Interviewer: The starting design is a nanobody against a protein-serine/threonine phosphatase from Aerococcaceae.

Target: MKIKVRSNVGRKRSSNQDYADYFTNQHQQVLFILCDGVGGHQAGDVASKQTTQFLGERFVQTEEKFDLTNIQTWLKEQIEAVNLYIYEKSKSESQLEGMGTTLVAAIVVENQLVIVHVGDSRAYVYKEGQLRQVTEDHSLVNVLIKTGEITKEEGQMHPQRNVVTQSIGGTPDVEAESNLIPLEQVEMLMLCSDGLTNMVEDTQLLEMFNQDRLADDFPEKLIEAANNAGGTDNITVILASEFSNEEVSA

Nanobody: QVQLQESGGGLVMTGGSLRLSCAVSGRTFGNYVIAWFRQAPGKEREFVSGMIIEIGYTYSADSVKDRFTISRDKTKNTVYLQMNSLKPEDTAVYYCAAARLTIDIPLRSPDAFKYWGQGTQVTVSS

Folding the sequences together gives this model.
Amino acid sequence: MKIKVRSNVGRKRSSNQDYADYFTNQHQQVLFILCDGVGGHQAGDVASKQTTQFLGERFVQTEEKFDLTNIQTWLKEQIEAVNLYIYEKSKSESQLEGMGTTLVAAIVVENQLVIVHVGDSRAYVYKEGQLRQVTEDHSLVNVLIKTGEITKEEGQMHPQRNVVTQSIGGTPDVEAESNLIPLEQVEMLMLCSDGLTNMVEDTQLLEMFNQDRLADDFPEKLIEAANNAGGTDNITVILASEFSNEEVSA
Amino acid sequence: QVQLQESGGGLVMTGGSLRLSCAVSGRTFGNYVIAWFRQAPGKEREFVSGMIIEIGYTYSADSVKDRFTISRDKTKNTVYLQMNSLKPEDTAVYYCAAARLTIDIPLRSPDAFKYWGQGTQVTVSS
Repeated sequence: MKIKVRSNVGRKRSSNQDYADYFTNQHQQVLFILCDGVGGHQAGDVASKQTTQFLGERFVQTEEKFDLTNIQTWLKEQIEAVNLYIYEKSKSESQLEGMGTTLVAAIVVENQLVIVHVGDSRAYVYKEGQLRQVTEDHSLVNVLIKTGEITKEEGQMHPQRNVVTQSIGGTPDVEAESNLIPLEQVEMLMLCSDGLTNMVEDTQLLEMFNQDRLADDFPEKLIEAANNAGGTDNITVILASEFSNEEVSA
Repeated sequence: QVQLQESGGGLVMTGGSLRLSCAVSGRTFGNYVIAWFRQAPGKEREFVSGMIIEIGYTYSADSVKDRFTISRDKTKNTVYLQMNSLKPEDTAVYYCAAARLTIDIPLRSPDAFKYWGQGTQVTVSS
């Protein structure tokens, strides 16, 4: 398994509130986690980092090997737990008021790619010249588009286009969404924050995957493309490939 | 469980104003939609105005969007419908309703809403 994690503050932000990492358990299962934090005065980077560490550390500490009968339930239960932890912390510390984060997590179990998310950070899968978004954004504009209240074009220019409808820590309740993808359909997985996808359209992303996915600096090229297009937000990617190899390499 | 209680209905002259309240109890509101519906005698329930609570996004039926305003007070867990320039056609029982927000919720359909108040009567006289 080849894993690359890269993050960049962008051109317009003064701090990076994204956080991404991967965790390997005793059974050589790997959990990928990417969080896009929100909130002033470093509150967003507390939310993103602590969410990632909460889930990752519990994943590593769990002695049982995950399978398809337990992984989705376990992930959803841990996401509910970390949501409440971040929510209560935001209520108890005034400097953390309003903190929250998106979450997208992925793991390969029994030849299935399992993805669970809250918010508008995304998972994509690449196979044989096709790049597909697996997750549906938990965003105001996506709700309005899907229900016919606005067009897709109106959503791109909507004043509240950056508003999520769910986040970790936003409310006491959260409902994570899971997706299962047969691993034979996945040459490469990408997890990303919206700092990439707001700057680089899906057609350009596909072209970059087709041309550059095997390059050692592919994640740097993705970040550079987002920064050249404006770099208005923090930019974070996780790229994973070569899933049949149990050894993890960068 | 979410529980809803409407108040503020009554009799008003054409051109007058009323403010309806919907007191919400039970779960706190992260991912909920609160909407007002109304039902005139012999008619089906129709959508009036709604709000995606956590983010404050509002939307209204075209027939009322220039006269009615939905708002909320987070500290009181209360949603309001300010009704101005009232007409006899606005006479109805007004209900507040709640639904959990999902990606494809039919925002204007009563069938999407699981929780309902008992209603409050609004009568607009000439």

Numbering each chain sequentially, without an antibody scheme, how does it sit?

Designer: In CDR2, Ile55 and Tyr57 cover a hydrophobic patch formed by target Leu140, Leu144 and Val163, while Glu54 meets target Thr171. In CDR3, Leu101 and Ile103 rest on the target, and Arg108 forms a salt bridge to target Glu149. All structures and outcomes here are computed, not measured in an assay.

Interviewer: Binder Leu101 touches target Thr165, Ile103 touches target Asn142 and Val143, and Leu107 meets target Glu149. Will the target be bound less tightly after L101T, I103F and L107R?

Designer: Yes, far less tightly, by prediction. No reliable pose emerges. Changing these aliphatic side chains may spoil CDR3's fit, but no single substitution can be blamed.

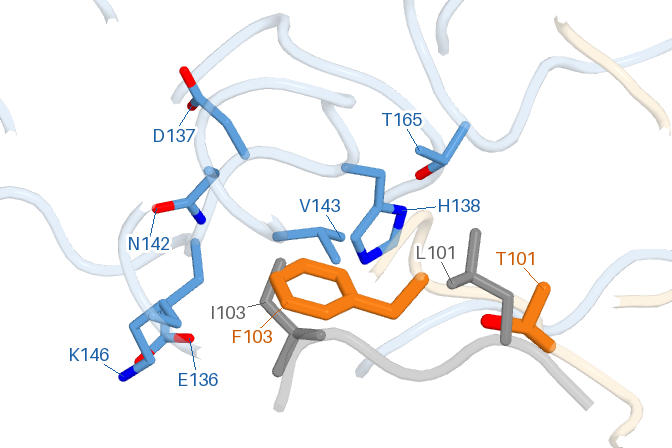
I103F and L101T overlaid on the earlier pose near target Asn142, Val143 and Thr165, with old side chains gray, new ones orange and target residues blue. Here and below, any dashes link polar atoms that lie close in one sampled model; the discussion ignores those that don't recur across predictions.

Interviewer: Binder Thr28 has no stable contact, Gly30 grazes target Thr171, and Arg100 brushes target Asp173 and Glu175. T28S, G30S and R100Y: gain, loss, or wash?

Designer: A large predicted loss. The nanobody cannot be placed confidently. Losing a positive charge near acidic residues, or glycine's flexibility, could be responsible.

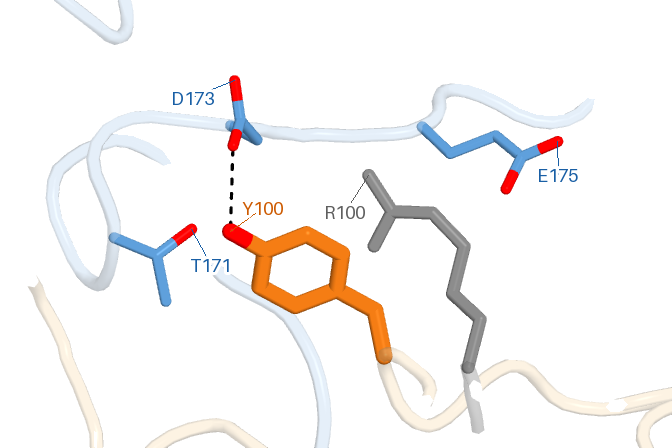
R100Y near target Thr171, Asp173 and Glu175.

Interviewer: Binder Ile55 lies against target Leu140 and Val163. True or false: I55V, together with T28S, strengthens binding.

Designer: True, predicted binding improves, and this becomes the parent sequence. Ser28 meets target Asp173, Val55 keeps target Val163, and Leu107 gains target Thr147. The new contacts may outweigh the lost one.

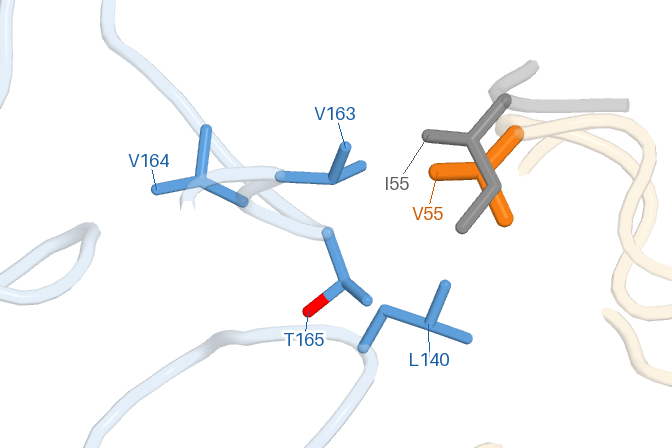
I55V near target Leu140 and Val163.

Interviewer: Binder Asn31 skims target Thr171 and Asp173, Tyr57 covers target Leu140 and Leu144, and Tyr59 grazes target Glu149. Your verdict on N31V, Y57T and Y59K: tighter, looser, or the same?

Designer: Looser, as modelled. The pose changes: Val31 meets target Thr165, Thr57 hydrogen-bonds to target Glu149, and Lys59 finds no lasting partner. Taking the aromatic ring off the leucines plausibly costs more than these contacts repay.

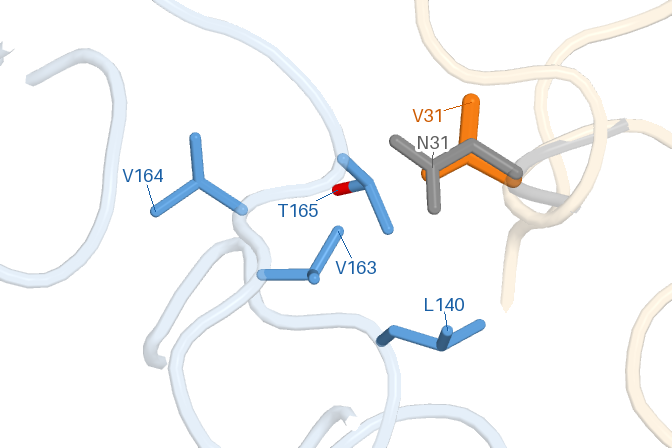
N31V near target Val163 and Thr165, with the old binder overlaid on the new pose.

Interviewer: Binder Ile52 only just reaches target Leu140, Val143 and Leu144, and Ile105 brushes target Thr147. Is binding weaker after I52Y and I105F?

Designer: Yes, it is predicted to be much weaker. Yet Tyr52 now lies against those helix residues, and Phe105 still brushes target Thr147. The contacts don't explain the loss.

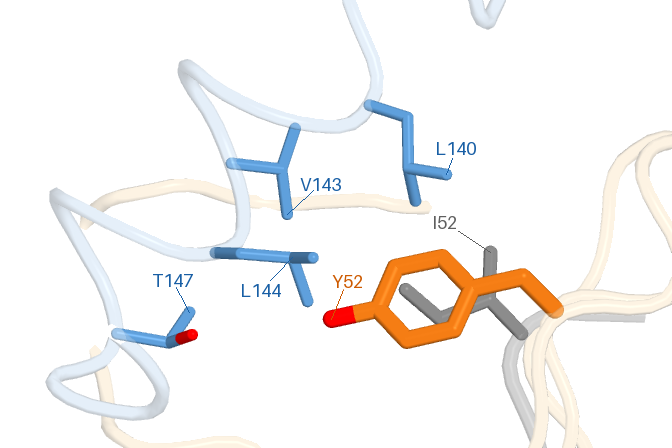
I52Y near target Leu140, Val143 and Leu144.

Interviewer: Binder Asn31 still skims target Thr171 and Asp173. Thr102 grazes target Lys146, on which binder Asp104 rests. N31R, T102Q and D104L: gain, loss, or wash?

Designer: A computed loss. Arg31 meets target Gln166, Gln102 brushes target Glu175, and Leu104 stays on target Lys146. Removing an acid beside that lysine might hurt, though this step doesn't isolate it.

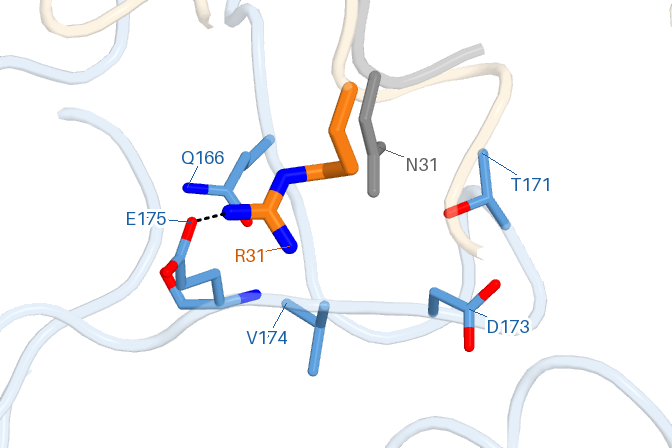
N31R near target Gln166, Asp173 and Glu175.

Interviewer: Binder Ile52 lightly touches the target helix, and Arg108 pairs with target Glu149. True or false: I52L with R108Y strengthens binding.

Designer: False; predicted binding gets far weaker. There is no dependable pose. Tyrosine cannot keep the salt bridge, which is a likely cause, though I52L may contribute.

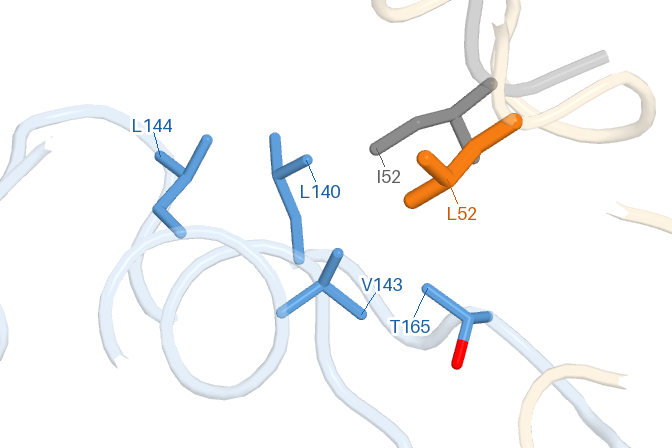
I52L near target Leu140, Val143 and Leu144.

Interviewer: Binder Asn31 makes only light contact, as does Glu54 with target Thr165, Gly170 and Thr171, and Pro106 with target Thr147. What is the verdict on N31R, E54N and P106G?

Designer: Tighter, by prediction, so all three enter the parent sequence. Arg31 meets target Gln166 and forms a salt bridge to target Glu175. Asn54 hydrogen-bonds to the backbone of target Thr165, while Gly106 has no stable contact. Adding a positive charge and removing a negative one probably suits this acidic surface, although N31R also appeared in a losing step.

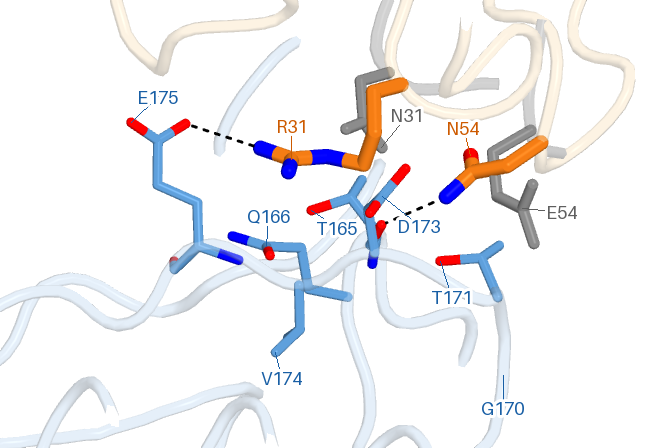
N31R and E54N near target Thr165, Gln166 and Glu175.

Interviewer: Binder Ala99 and Gly106 have no lasting contacts, and Asp104 now just brushes target Thr147. Will the target be held less tightly after A99V, D104H and G106N?

Designer: No, more tightly in the prediction, and this becomes the parent sequence. None of the new side chains contacts the target consistently. Elsewhere, Val55 gains target Thr165, and Ile103 trades target Asn142 for Glu136. Any benefit seems indirect, perhaps through loop shape.

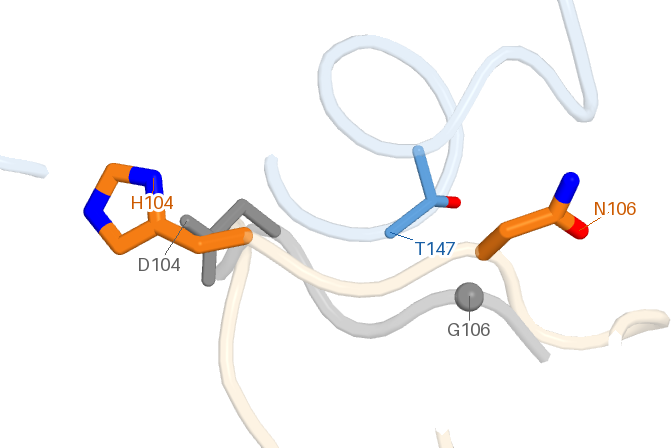
D104H and G106N near target Thr147.

Interviewer: Binder Tyr59 grazes target Glu149, and Leu101 sits against target Val143 and Thr165. A quick check on Y59F with L101T: gain, loss, or wash?

Designer: A heavy predicted loss, with no trustworthy pose. Both steps containing L101T lose badly, suggesting that the smaller, polar threonine cannot replace leucine's packing.

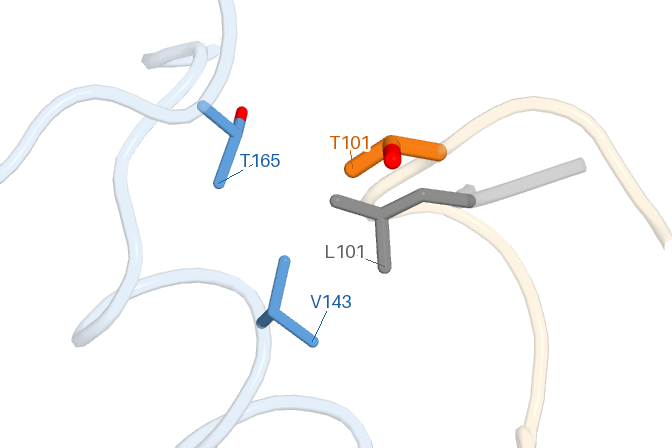
L101T near target Val143 and Thr165.

Interviewer: Binder Tyr57 covers target Leu140 and Leu144, Tyr59 skims target Glu149, and Ile103 contacts target Glu136, Val143 and Lys146. True or false: Y57F, Y59N and I103V improve binding.

Designer: False; modelled binding is far weaker, and the placement is uncertain. Even losing a hydroxyl at binder position 57 or a carbon at 103 may matter, but Y59N could equally be responsible.

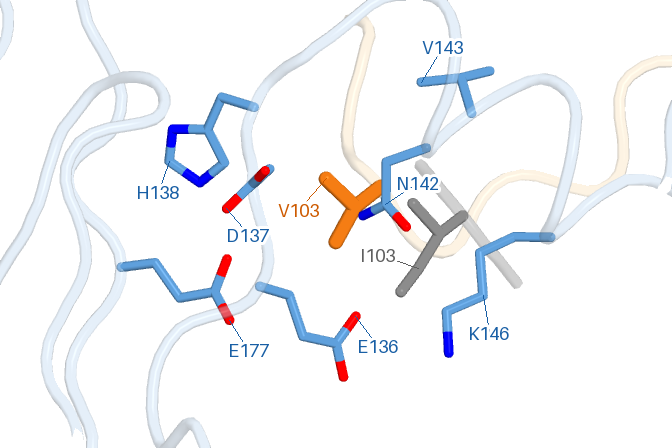
I103V near target Glu136, Val143 and Lys146.

Interviewer: Binder Ile103 has those same contacts, and Arg108 pairs with target Glu149. I103L with R108I: tighter, looser, or the same?

Designer: Much looser, as computed. Leu103 lies against target Glu136, Asn142 and Val143, but Ile108 has no stable partner. The missing salt bridge is the likelier cause, consistent with the R108Y step.

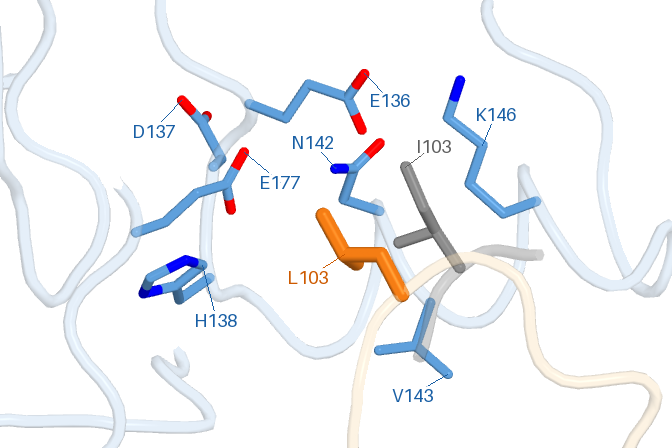
I103L near target Glu136, Asn142 and Val143.

Interviewer: Binder Val55 rests on target Val163 and Thr165, and Leu107 on target Thr147. Does binding weaken after V55F and L107N?

Designer: Yes, predicted binding falls sharply. Phe55 adds target Leu140, and Asn107 hydrogen-bonds to target Thr147. Binder Arg100, Ile103 and His104 gain contacts too. However, Ser28 loses its packing on target Asp173, Asn54 its bond to target Thr165, and Tyr57 its contact with target Leu140. The bulky ring may displace its neighbours.

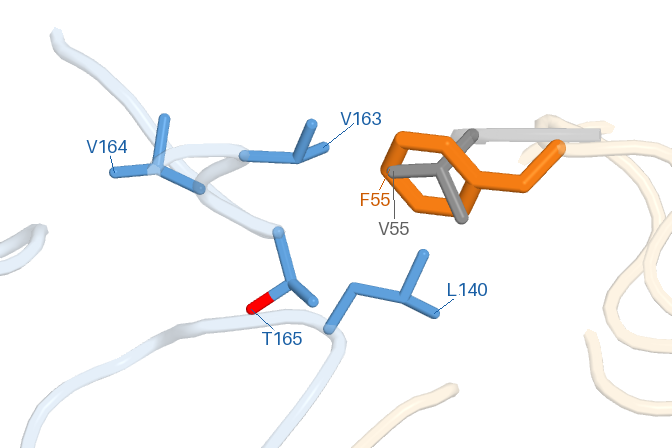
V55F near target Leu140, Val163 and Thr165.

Interviewer: Binder Ser28 hydrogen-bonds to target Asp173, Tyr57 covers the target leucines, and Ile103 meets target Glu136, Val143 and Lys146. S28N, Y57Q and I103H: gain, loss, or wash?

Designer: A large predicted loss. No convincing pose appears, possibly because polar side chains replace those covering the helix's hydrophobic face.

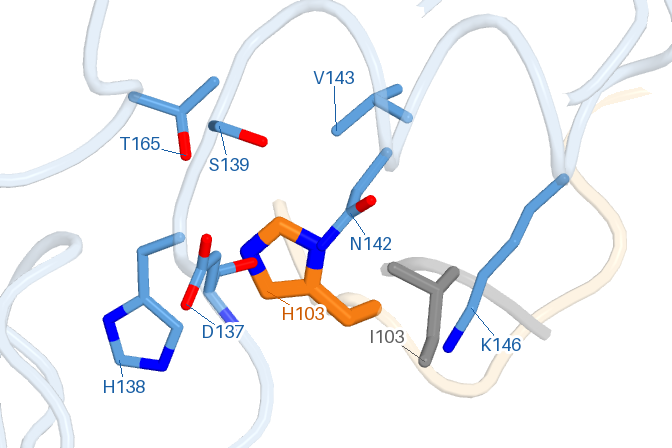
I103H near target Asn142, Val143 and Lys146.

Interviewer: Which design comes out best overall?

Designer: The one carrying T28S, N31R, E54N, I55V, A99V, D104H and P106N. It is predicted to bind far better than the start, with a confidently modelled interface.

Its sequence: QVQLQESGGGLVMTGGSLRLSCAVSGRSFGRYVIAWFRQAPGKEREFVSGMIINVGYTYSADSVKDRFTISRDKTKNTVYLQMNSLKPEDTAVYYCAAVRLTIHINLRSPDAFKYWGQGTQVTVSS

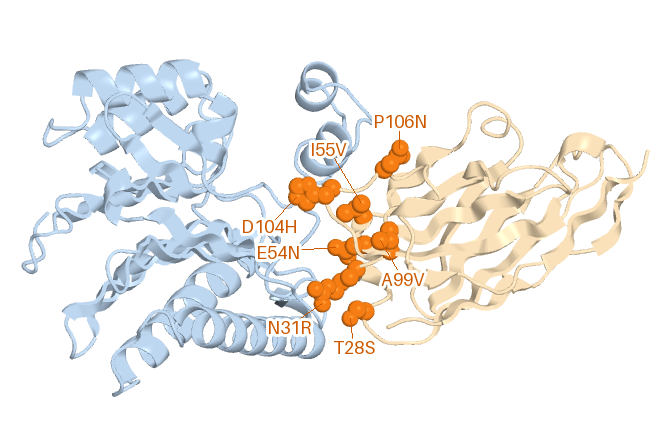
The final complex, with the target pale blue, the binder pale orange and side chains that differ from the start as orange spheres.

Interviewer: What does this target want from a binder?

Designer: The predictions favor a hydrophobic centre. That means Tyr57 over target Leu140 and Leu144, a compact Val55 on target Val163 and Thr165, aliphatic Leu101 and Ile103 around target Val143, and Leu107 on target Thr147.

Around it, they favor polar partners. Arg108 pairs with target Glu149, and Arg31 and Arg100 with target Glu175. Small, neutral side chains supply hydrogen bonds, from Ser28 to target Asp173 and from Asn54 to the backbone of target Thr165.

Because the substitutions came in groups, individual preferences remain inferences. Still, the predictions argue against large rings at binder positions 52 and 55, replacing Tyr57, Leu101 or Ile103, and giving up Arg108's positive charge.